Mutations in a helical minibinder against Immunity protein 8

The binder covered a largely acidic surface of strands and adjoining loops on Immunity protein 8 of a polymorphic toxin system from the Bacteroidota/Chlorobiota group. Every structure and binding outcome described here was predicted by computation, and none was measured.

Target sequence: MKKPELKYLISTELDEGELPENPDNCSVFIEANIGLEAEEGSDIFSFHVVTPSFLENDDKPRWGRGYLIIDYFSWELVEKSIQKLLRHCNGKNWDEISTQLSKELHWEFDNYKENEG

Starting binder, 93 residues: GQIRRFLEYLARRLENFLAFGGRNESARRLVRFSEESEGDLEAQLRFIRAVEDFVRRNYPPGSRNQESILRGIARAERLVLRERERRRRRRRQ

Predicted structure:
């Protein structure tokens, strides 16, 4: 039984520890680096952290995968939410774990398929 | 600081590209260049721009991964340029 581990979170929109201008009304792109416990290496899984107020003002339909909906942006809440997800994603190997994570998050290898030579 | 953080992000993306796609000498050279550019803003800027060229050539246009990495590139570049300007102003005083 192998366990996933969050190696780090990063946003290409925020410096480390920085909050969005309006934490109560925002959409923030987050990339989670997740790999196996006690092993080097990680794959990148992405999602948006959104608030209900941001969604009310959005005029475009979208599917729900890849969204973490919270009342206000906080790095602590985001990390706690990811850790809760990880606790439910144990498996025999990385293939099983990454498949489970991909159901909620956008895995960086989602649409990669073996190319015919 | 924040420059190092985003340069490490770009290096991680290149490392993952190599692990998934196999051989790519350009990506391998860029990972090494990232390490060698530490502490040298002009080298860091050259690295960032080389990664941009690589990403535009090697990721499908408009793909989620290409767009994410290009955003990280843009942020890294802004940070380096801001630091370069700050150092220029300090020298003039």
């Amino acid at each position: 039984m192998k366990k996933p581990e969050l190696k780090y979170l990063i946003s290409t929109e925020l410096d480390e520890g920085e909050l969005p201008e309006n934490p109560d009304n925002c959409s923030v792109f987050i990339e989670a680096n997740i790999g196996l416990e006690a092993e080097e290496g990680s794959d990148i899984f992405s999602f948006h952290v959104v608030t209900p107020s941001f969604l009310e003002n959005d005029d475009k339909p979208r599917w729900g995968r890849g969204y973490l909906i919270i009342d206000y942006f906080s790095w602590e809440l985001v990390e706690k939410s990811i850790q809760k997800l990880l606790r439910h994603c144990n498996g025999k190997n990385w293939d099983e774990i990454s498949t489970q994570l991909s159901k909620e998050l956008h895995w960086e290898f989602d649409n990669y398929k073996e190319n015919e030579g | 600081g924040q420059i190092r953080r985003f340069l490490e992000y770009l290096a991680r993306r290149l490392e993952n590209f190599l692990a998934f796609g196999g051989r790519n000498e350009s990506a391998r050279r860029l990972v090494r260049f990232s390490e060698e550019s530490e502490g040298d803003l002009e080298a860091q800027l050259r690295f960032i721009r080389a990664v941009e060229d690589f990403v535009r050539r090697n990721y499908p246009p408009g793909s989620r991964n290409q767009e994410s990495i290009l955003r990280g590139i843009a942020r890294a570049e802004r940070l380096v340029l801001r630091e370069r300007e700050r150092r220029r102003r300090r020298r003039r005083q």

In the starting model, binder helix 1 ran from target Ile10 and Glu16 across Glu31, Ile44 and Glu108 to Phe109 and Tyr112. Binder helix 4 reached from target His106 past Phe29 to the loop spanning Ser11 to Glu16. Each design was made from, and compared with, the best design so far, termed the incumbent.

(1) Arg75Phe, in helix 4, was computed to be strongly unfavorable. Arginine had rested against target Thr12 and Leu14, hydrogen-bonded to the Glu13 backbone and formed salt bridges with Asp15 and Glu18. Phenylalanine could supply neither the charge nor the hydrogen bond, although the complex was too uncertain to show whether this was the cause. The starting binder remained the incumbent.

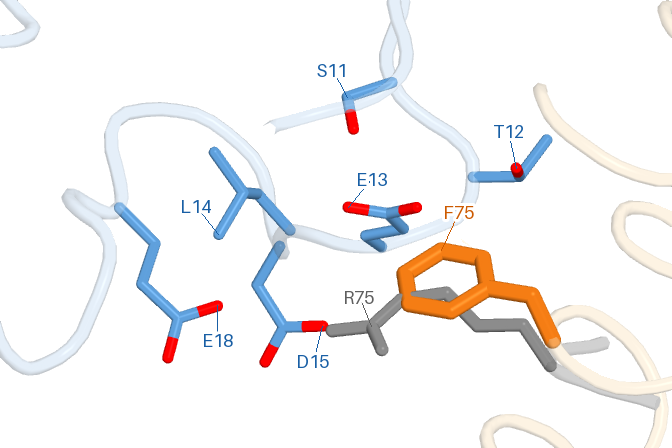
Arg75Phe beside target Thr12, Leu14, Asp15 and Glu18, with the old side chain in gray, the new one in orange and target residues in blue. Only one of the repeated predictions is pictured each time, with dashes for its possible hydrogen bonds; the text goes by what most predictions agree on, which may be fewer bonds.

(2) Asn16Asp, in helix 1, was also computed to be strongly unfavorable and was discarded. Asparagine had hydrogen-bonded to target Glu108 and the Ser42 backbone, whereas the mutant had no reliable placement. Replacing an amide donor with a carboxylate probably removed those bonds and set like charges side by side.

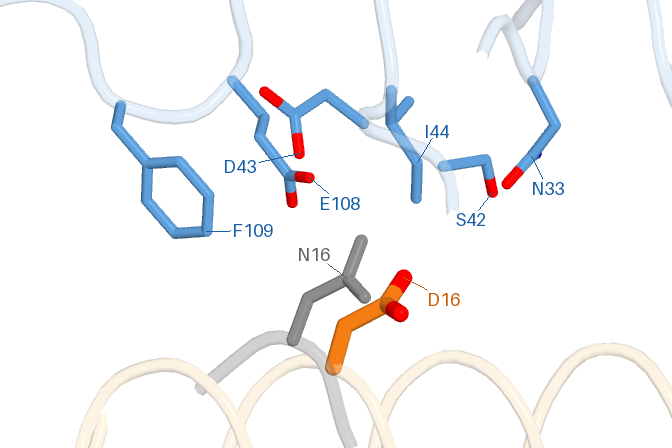
Asn16Asp among target Ser42, Asp43, Ile44, Glu108 and Phe109.

(3) Phe20Lys in helix 1, combined with Arg75Phe, was computed to be favorable, and both entered the incumbent. Lys20 lay against target Phe109 and Tyr112, as phenylalanine had. Phe75 gave up the polar bonds of arginine and covered target Thr12, Leu14 and Asp15, while binder Arg82 gained a salt bridge to Asp15. Only Phe20Lys distinguished this design from design 1, so lysine was beneficial when Phe75 was present, perhaps because it restored positive charge facing an acidic target.

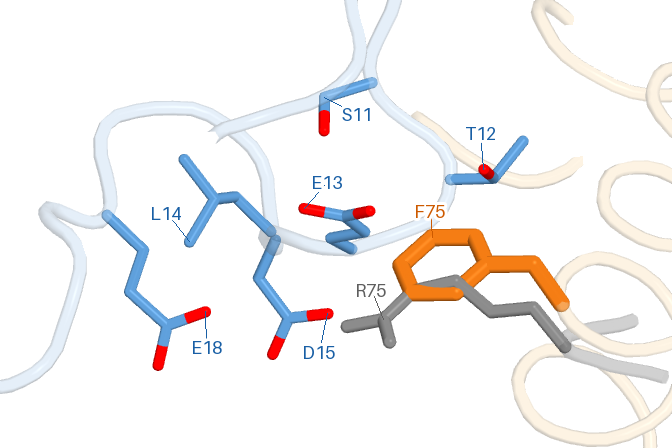
Arg75Phe with target Ser11 to Asp15 and Glu18.

(4) Phe6Leu, in helix 1, gave a favorable computed outcome and was carried forward. Leucine kept the contact that phenylalanine had made with target Ile10. Nearby, binder Gln2 left target Glu16 and gained hydrogen bonds to the backbones of Ser11 and Leu14. The smaller hydrophobic side chain may have let this end of the helix settle against the loop.

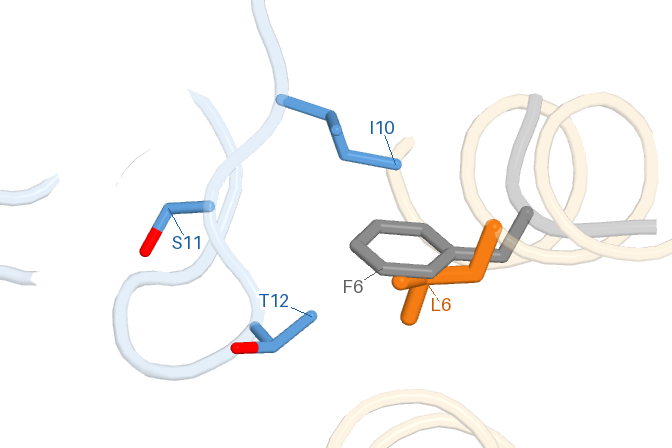
Phe6Leu next to target Ile10, Ser11 and Thr12.

(5) Glu8Lys and Arg12Ile in helix 1, with Phe75Ile and Leu79Ile in helix 4, were together computed to be highly unfavorable, and none was kept. In the incumbent, Arg12 had hydrogen-bonded to target Ser42, and Phe75 had covered target Thr12 to Leu14. Binder Glu8 and Leu79 had only grazed target Tyr8 and Asp15, respectively. No dependable complex emerged, and the loss could not be assigned to any one mutation.

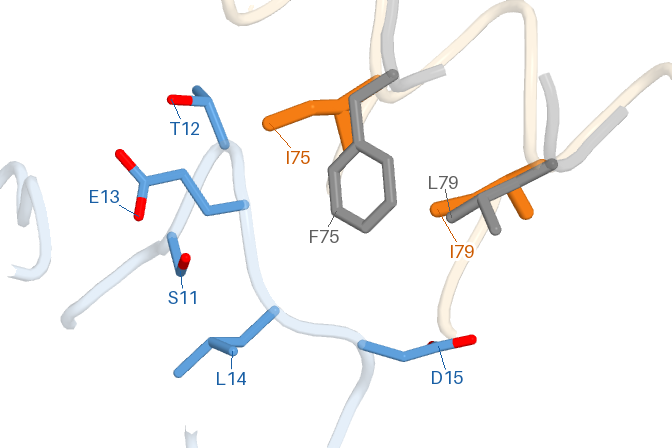
Phe75Ile and Leu79Ile, superimposed on the earlier design's pose, with target Ser11 to Asp15.

(6) For Asn65Gln, in helix 4, the computed effect was strongly unfavorable, and asparagine was retained. It had lain against target Glu108 and hydrogen-bonded to that residue's backbone and to Glu114. The mutant could not be placed with confidence. Because glutamine carries the same amide one methylene farther out, the site appeared sensitive to side-chain length.

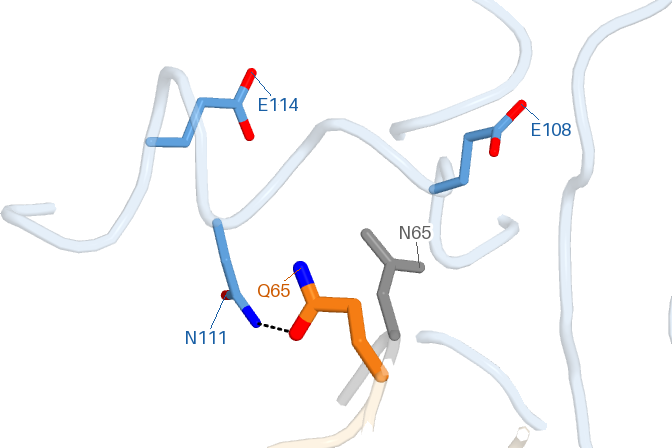
Asn65Gln near target Glu108, Asn111 and Glu114.

(7) Phe75Tyr was computed to be unfavorable, leaving the incumbent unchanged. Tyrosine still touched target Thr12 and Leu14 and added hydrogen bonds to the backbone and side chain of Asp15. However, the contact with target Glu13 disappeared, as did the bond from binder Gln2 to target Ser11. The new bonds may not have repaid these losses and the cost of removing water from the hydroxyl.

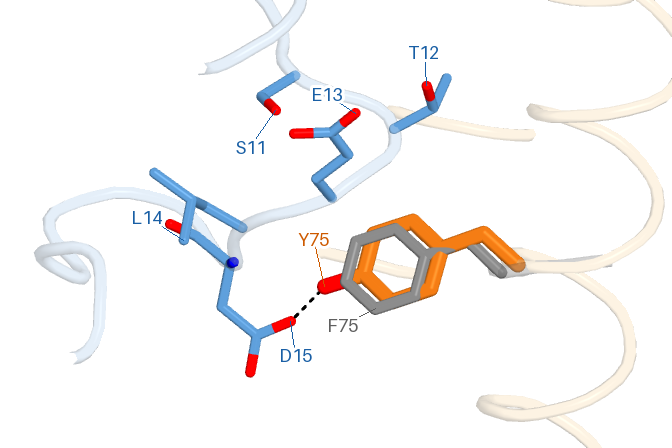
Phe75Tyr alongside target Thr12, Glu13, Leu14 and Asp15.

(8) Arg64Lys, in helix 4, was computed to be unfavorable and was not adopted. Arginine had rested on target His106, but lysine found no persistent partner. Packing was also lost between binder Asn16 and target Glu108, and between binder Ser68 and target Phe29. With charge conserved, the difference probably lay in the reach or flat guanidinium group of arginine.

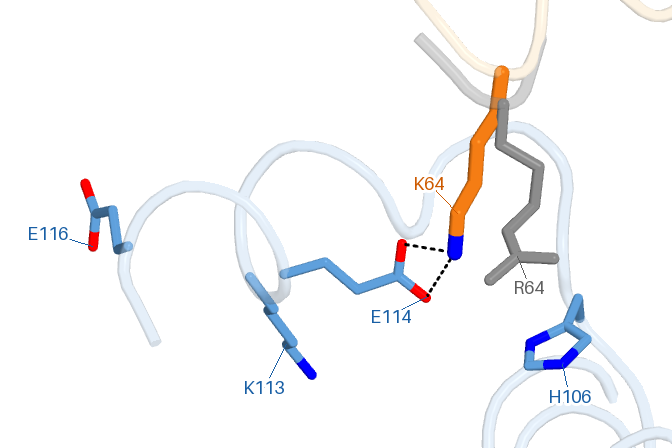
Arg64Lys with target His106, Lys113, Glu114 and Glu116.

(9) A strongly unfavorable result was computed for Arg13Ser, in helix 1, so arginine stayed. It had formed salt bridges with target Glu31 and Glu108 while lying against Ile44, at the center of the interface. Serine, short and neutral, presumably could not span these carboxylates, and no bound arrangement was reliably predicted.

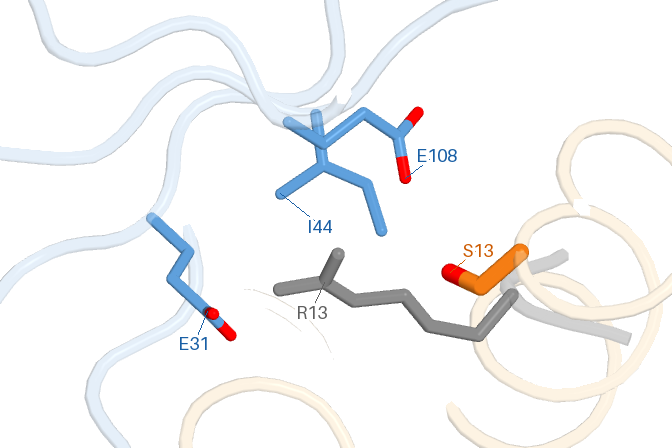
Arg13Ser facing target Glu31, Ile44 and Glu108.

(10) Phe75Lys was computed to be unfavorable and was set aside. Lysine kept the contact with target Thr12, hydrogen-bonded to the Ser11 and Leu14 backbones and formed a salt bridge with Asp15. Binder Gln2 lost its bonds to the same backbones, and the ring's packing on target Glu13 and Leu14 was gone. As with tyrosine, added polar bonds seemed a poor exchange for the fit of phenylalanine.

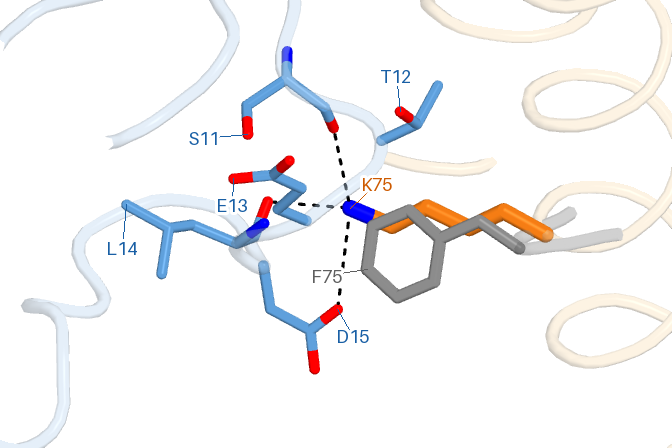
Phe75Lys beside target Ser11, Thr12, Leu14 and Asp15.

(11) With Lys20Leu, the computed outcome was highly unfavorable, and lysine was kept. It had leaned on target Phe109, whereas the position of the leucine variant on the target was uncertain. Leucine would ordinarily suit an aromatic neighbor, so that contact alone did not explain the result. Together with designs 1 and 3, it suggested a need for positive charge here, at least in binders carrying Phe75.

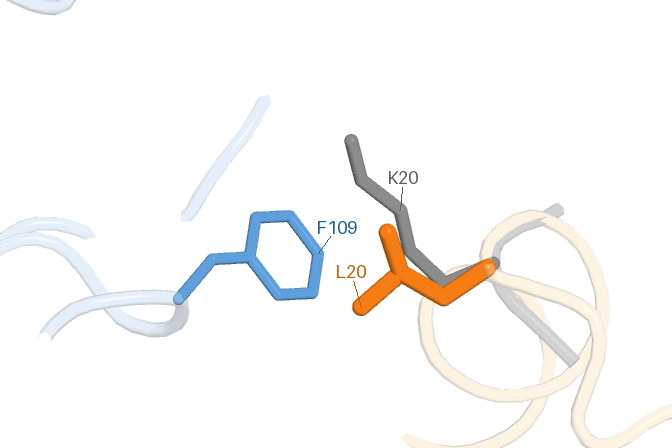
Lys20Leu next to target Phe109.

(12) Gly72Ala, in helix 4, was computed to be favorable and joined the incumbent. Like glycine, alanine made only marginal contact with target Thr12, although binder Tyr9 gained a hydrogen bond through its backbone to target Tyr8. The local contacts offered little explanation, but the greater helix propensity of alanine may have steadied the binder.

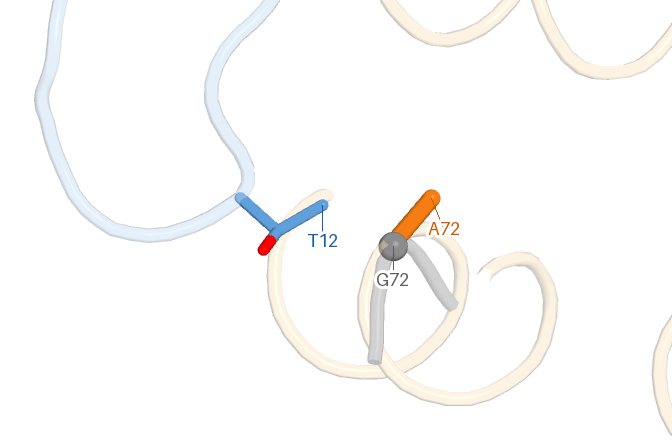
Gly72Ala opposite target Thr12.

(13) The helix 1 combination of Arg12Tyr, Arg13Glu, Asn16Ser and Lys20Trp was computed to be strongly unfavorable and was rejected. The original residues had engaged target Gly41 (from binder position 12), Glu31, Ile44 and Glu108 (from 13), Ser42 and Glu108 (from 16), and Phe109 and Tyr112 (from 20). The mutant yielded no trustworthy complex. Charge reversal between the target glutamates was a plausible contributor, but its effect was not isolated.

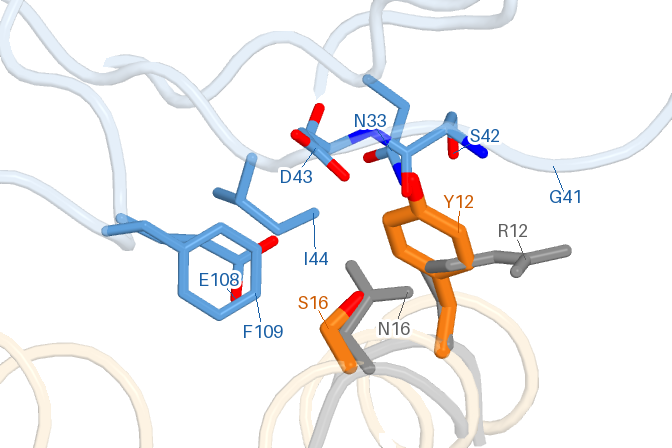
Asn16Ser and Arg12Tyr, overlaid on the earlier design's pose, with target Gly41 to Ile44, Glu108 and Phe109.

(14) Gln2Asp and Asn16Tyr, both in helix 1, were jointly computed to be highly unfavorable, and the incumbent stood. Gln2 had hydrogen-bonded to the target Ser11 and Leu14 backbones, and Asn16 to target Glu108 and the Ser42 backbone. The new contacts could not be reliably modelled. A carboxylate near target Asp15, a bulky ring in place of a compact amide, or both could have been responsible.

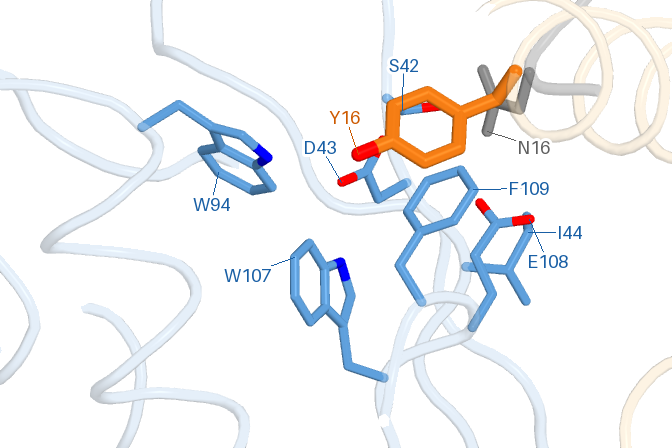
Asn16Tyr, placed on the earlier design's pose, among target Ser42, Ile44, Trp107, Glu108 and Phe109.

(15) Gln2Gly, Arg12Gln and Ala19Arg in helix 1, with Ser68Gln in helix 4, were computed to be favorable, and all were carried forward. Gly2 gave up the hydrogen bonds of glutamine and merely brushed target Asp15 and Glu16. Gln12 exchanged a contact with target Gly41 for packing on Ser42 and a hydrogen bond to its backbone. Arg19 formed a salt bridge with target Asp43, where alanine had lacked a stable partner. Gln68 kept the contact with target Phe29, reached Glu31 and hydrogen-bonded to Ser46. Elsewhere, binder Arg64 paired with target Asp110, and binder Arg71 left target Phe29. The wider polar network may have accounted for the gain, but no single mutation could be credited.

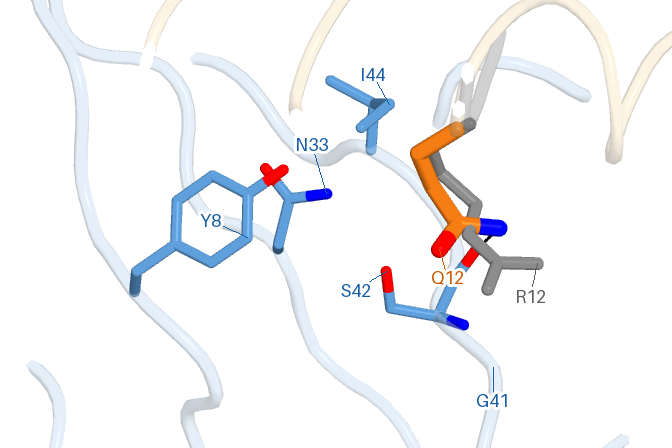
Arg12Gln with target Tyr8, Asn33, Gly41, Ser42 and Ile44.

(16) Glu8Leu in helix 1, with Ala50Gln in helix 3, was computed to be unfavorable, and neither was kept. Leucine lay against target Tyr8 as glutamate had, and binder position 50 had no lasting target contact in either form. Binder Arg5 gained bonds to target Glu16 and the Leu9 backbone, while binder Gln12 lost its packing on target Ser42. These contacts did not clearly explain the decline.

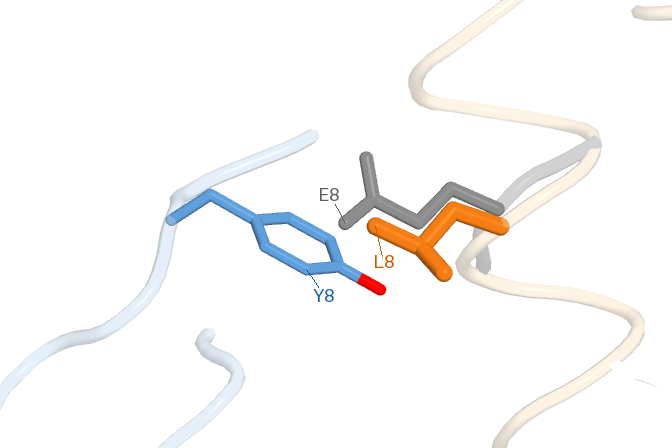
Glu8Leu beside target Tyr8.

Design 15 was the best overall and was computed to be far more favorable than the starting binder. It carried Gln2Gly, Phe6Leu, Arg12Gln, Ala19Arg, Phe20Lys, Ser68Gln, Gly72Ala and Arg75Phe, and its interface was predicted with confidence.

Final binder sequence: GGIRRLLEYLAQRLENFLRKGGRNESARRLVRFSEESEGDLEAQLRFIRAVEDFVRRNYPPGSRNQEQILRAIAFAERLVLRERERRRRRRRQ

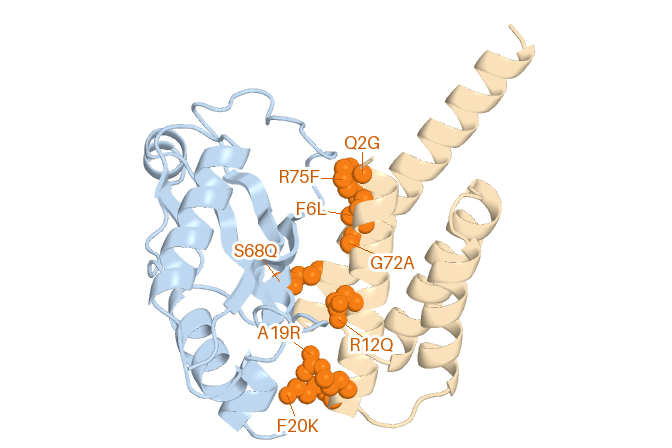
The whole final complex, with the target in pale blue, the binder in pale orange and side chains that differ from the start as orange spheres.

Against this target, the predictions favored a binder that met the acidic surface with positive side chains and well-placed amides. At the center, binder Arg13 bridged target Glu31 and Glu108, binder Tyr9 (never varied) covered target Ile10, Glu31 and Ile44, and asparagines at binder positions 16 and 65 bonded to target Glu108. Around this core, the preferred binder residues were lysine at 20, arginine at 64 and, given Lys20, phenylalanine at 75 against the target loop. Leucine at 6 and alanine at 72 each helped, while Gly2, Gln12, Arg19 and Gln68 were supported only as a group. The predictions disfavored an acid at binder position 16, a short neutral residue at 13, a longer amide at 65, leucine at 20, lysine at 64, and tyrosine or lysine at 75, even though the last two made additional polar bonds.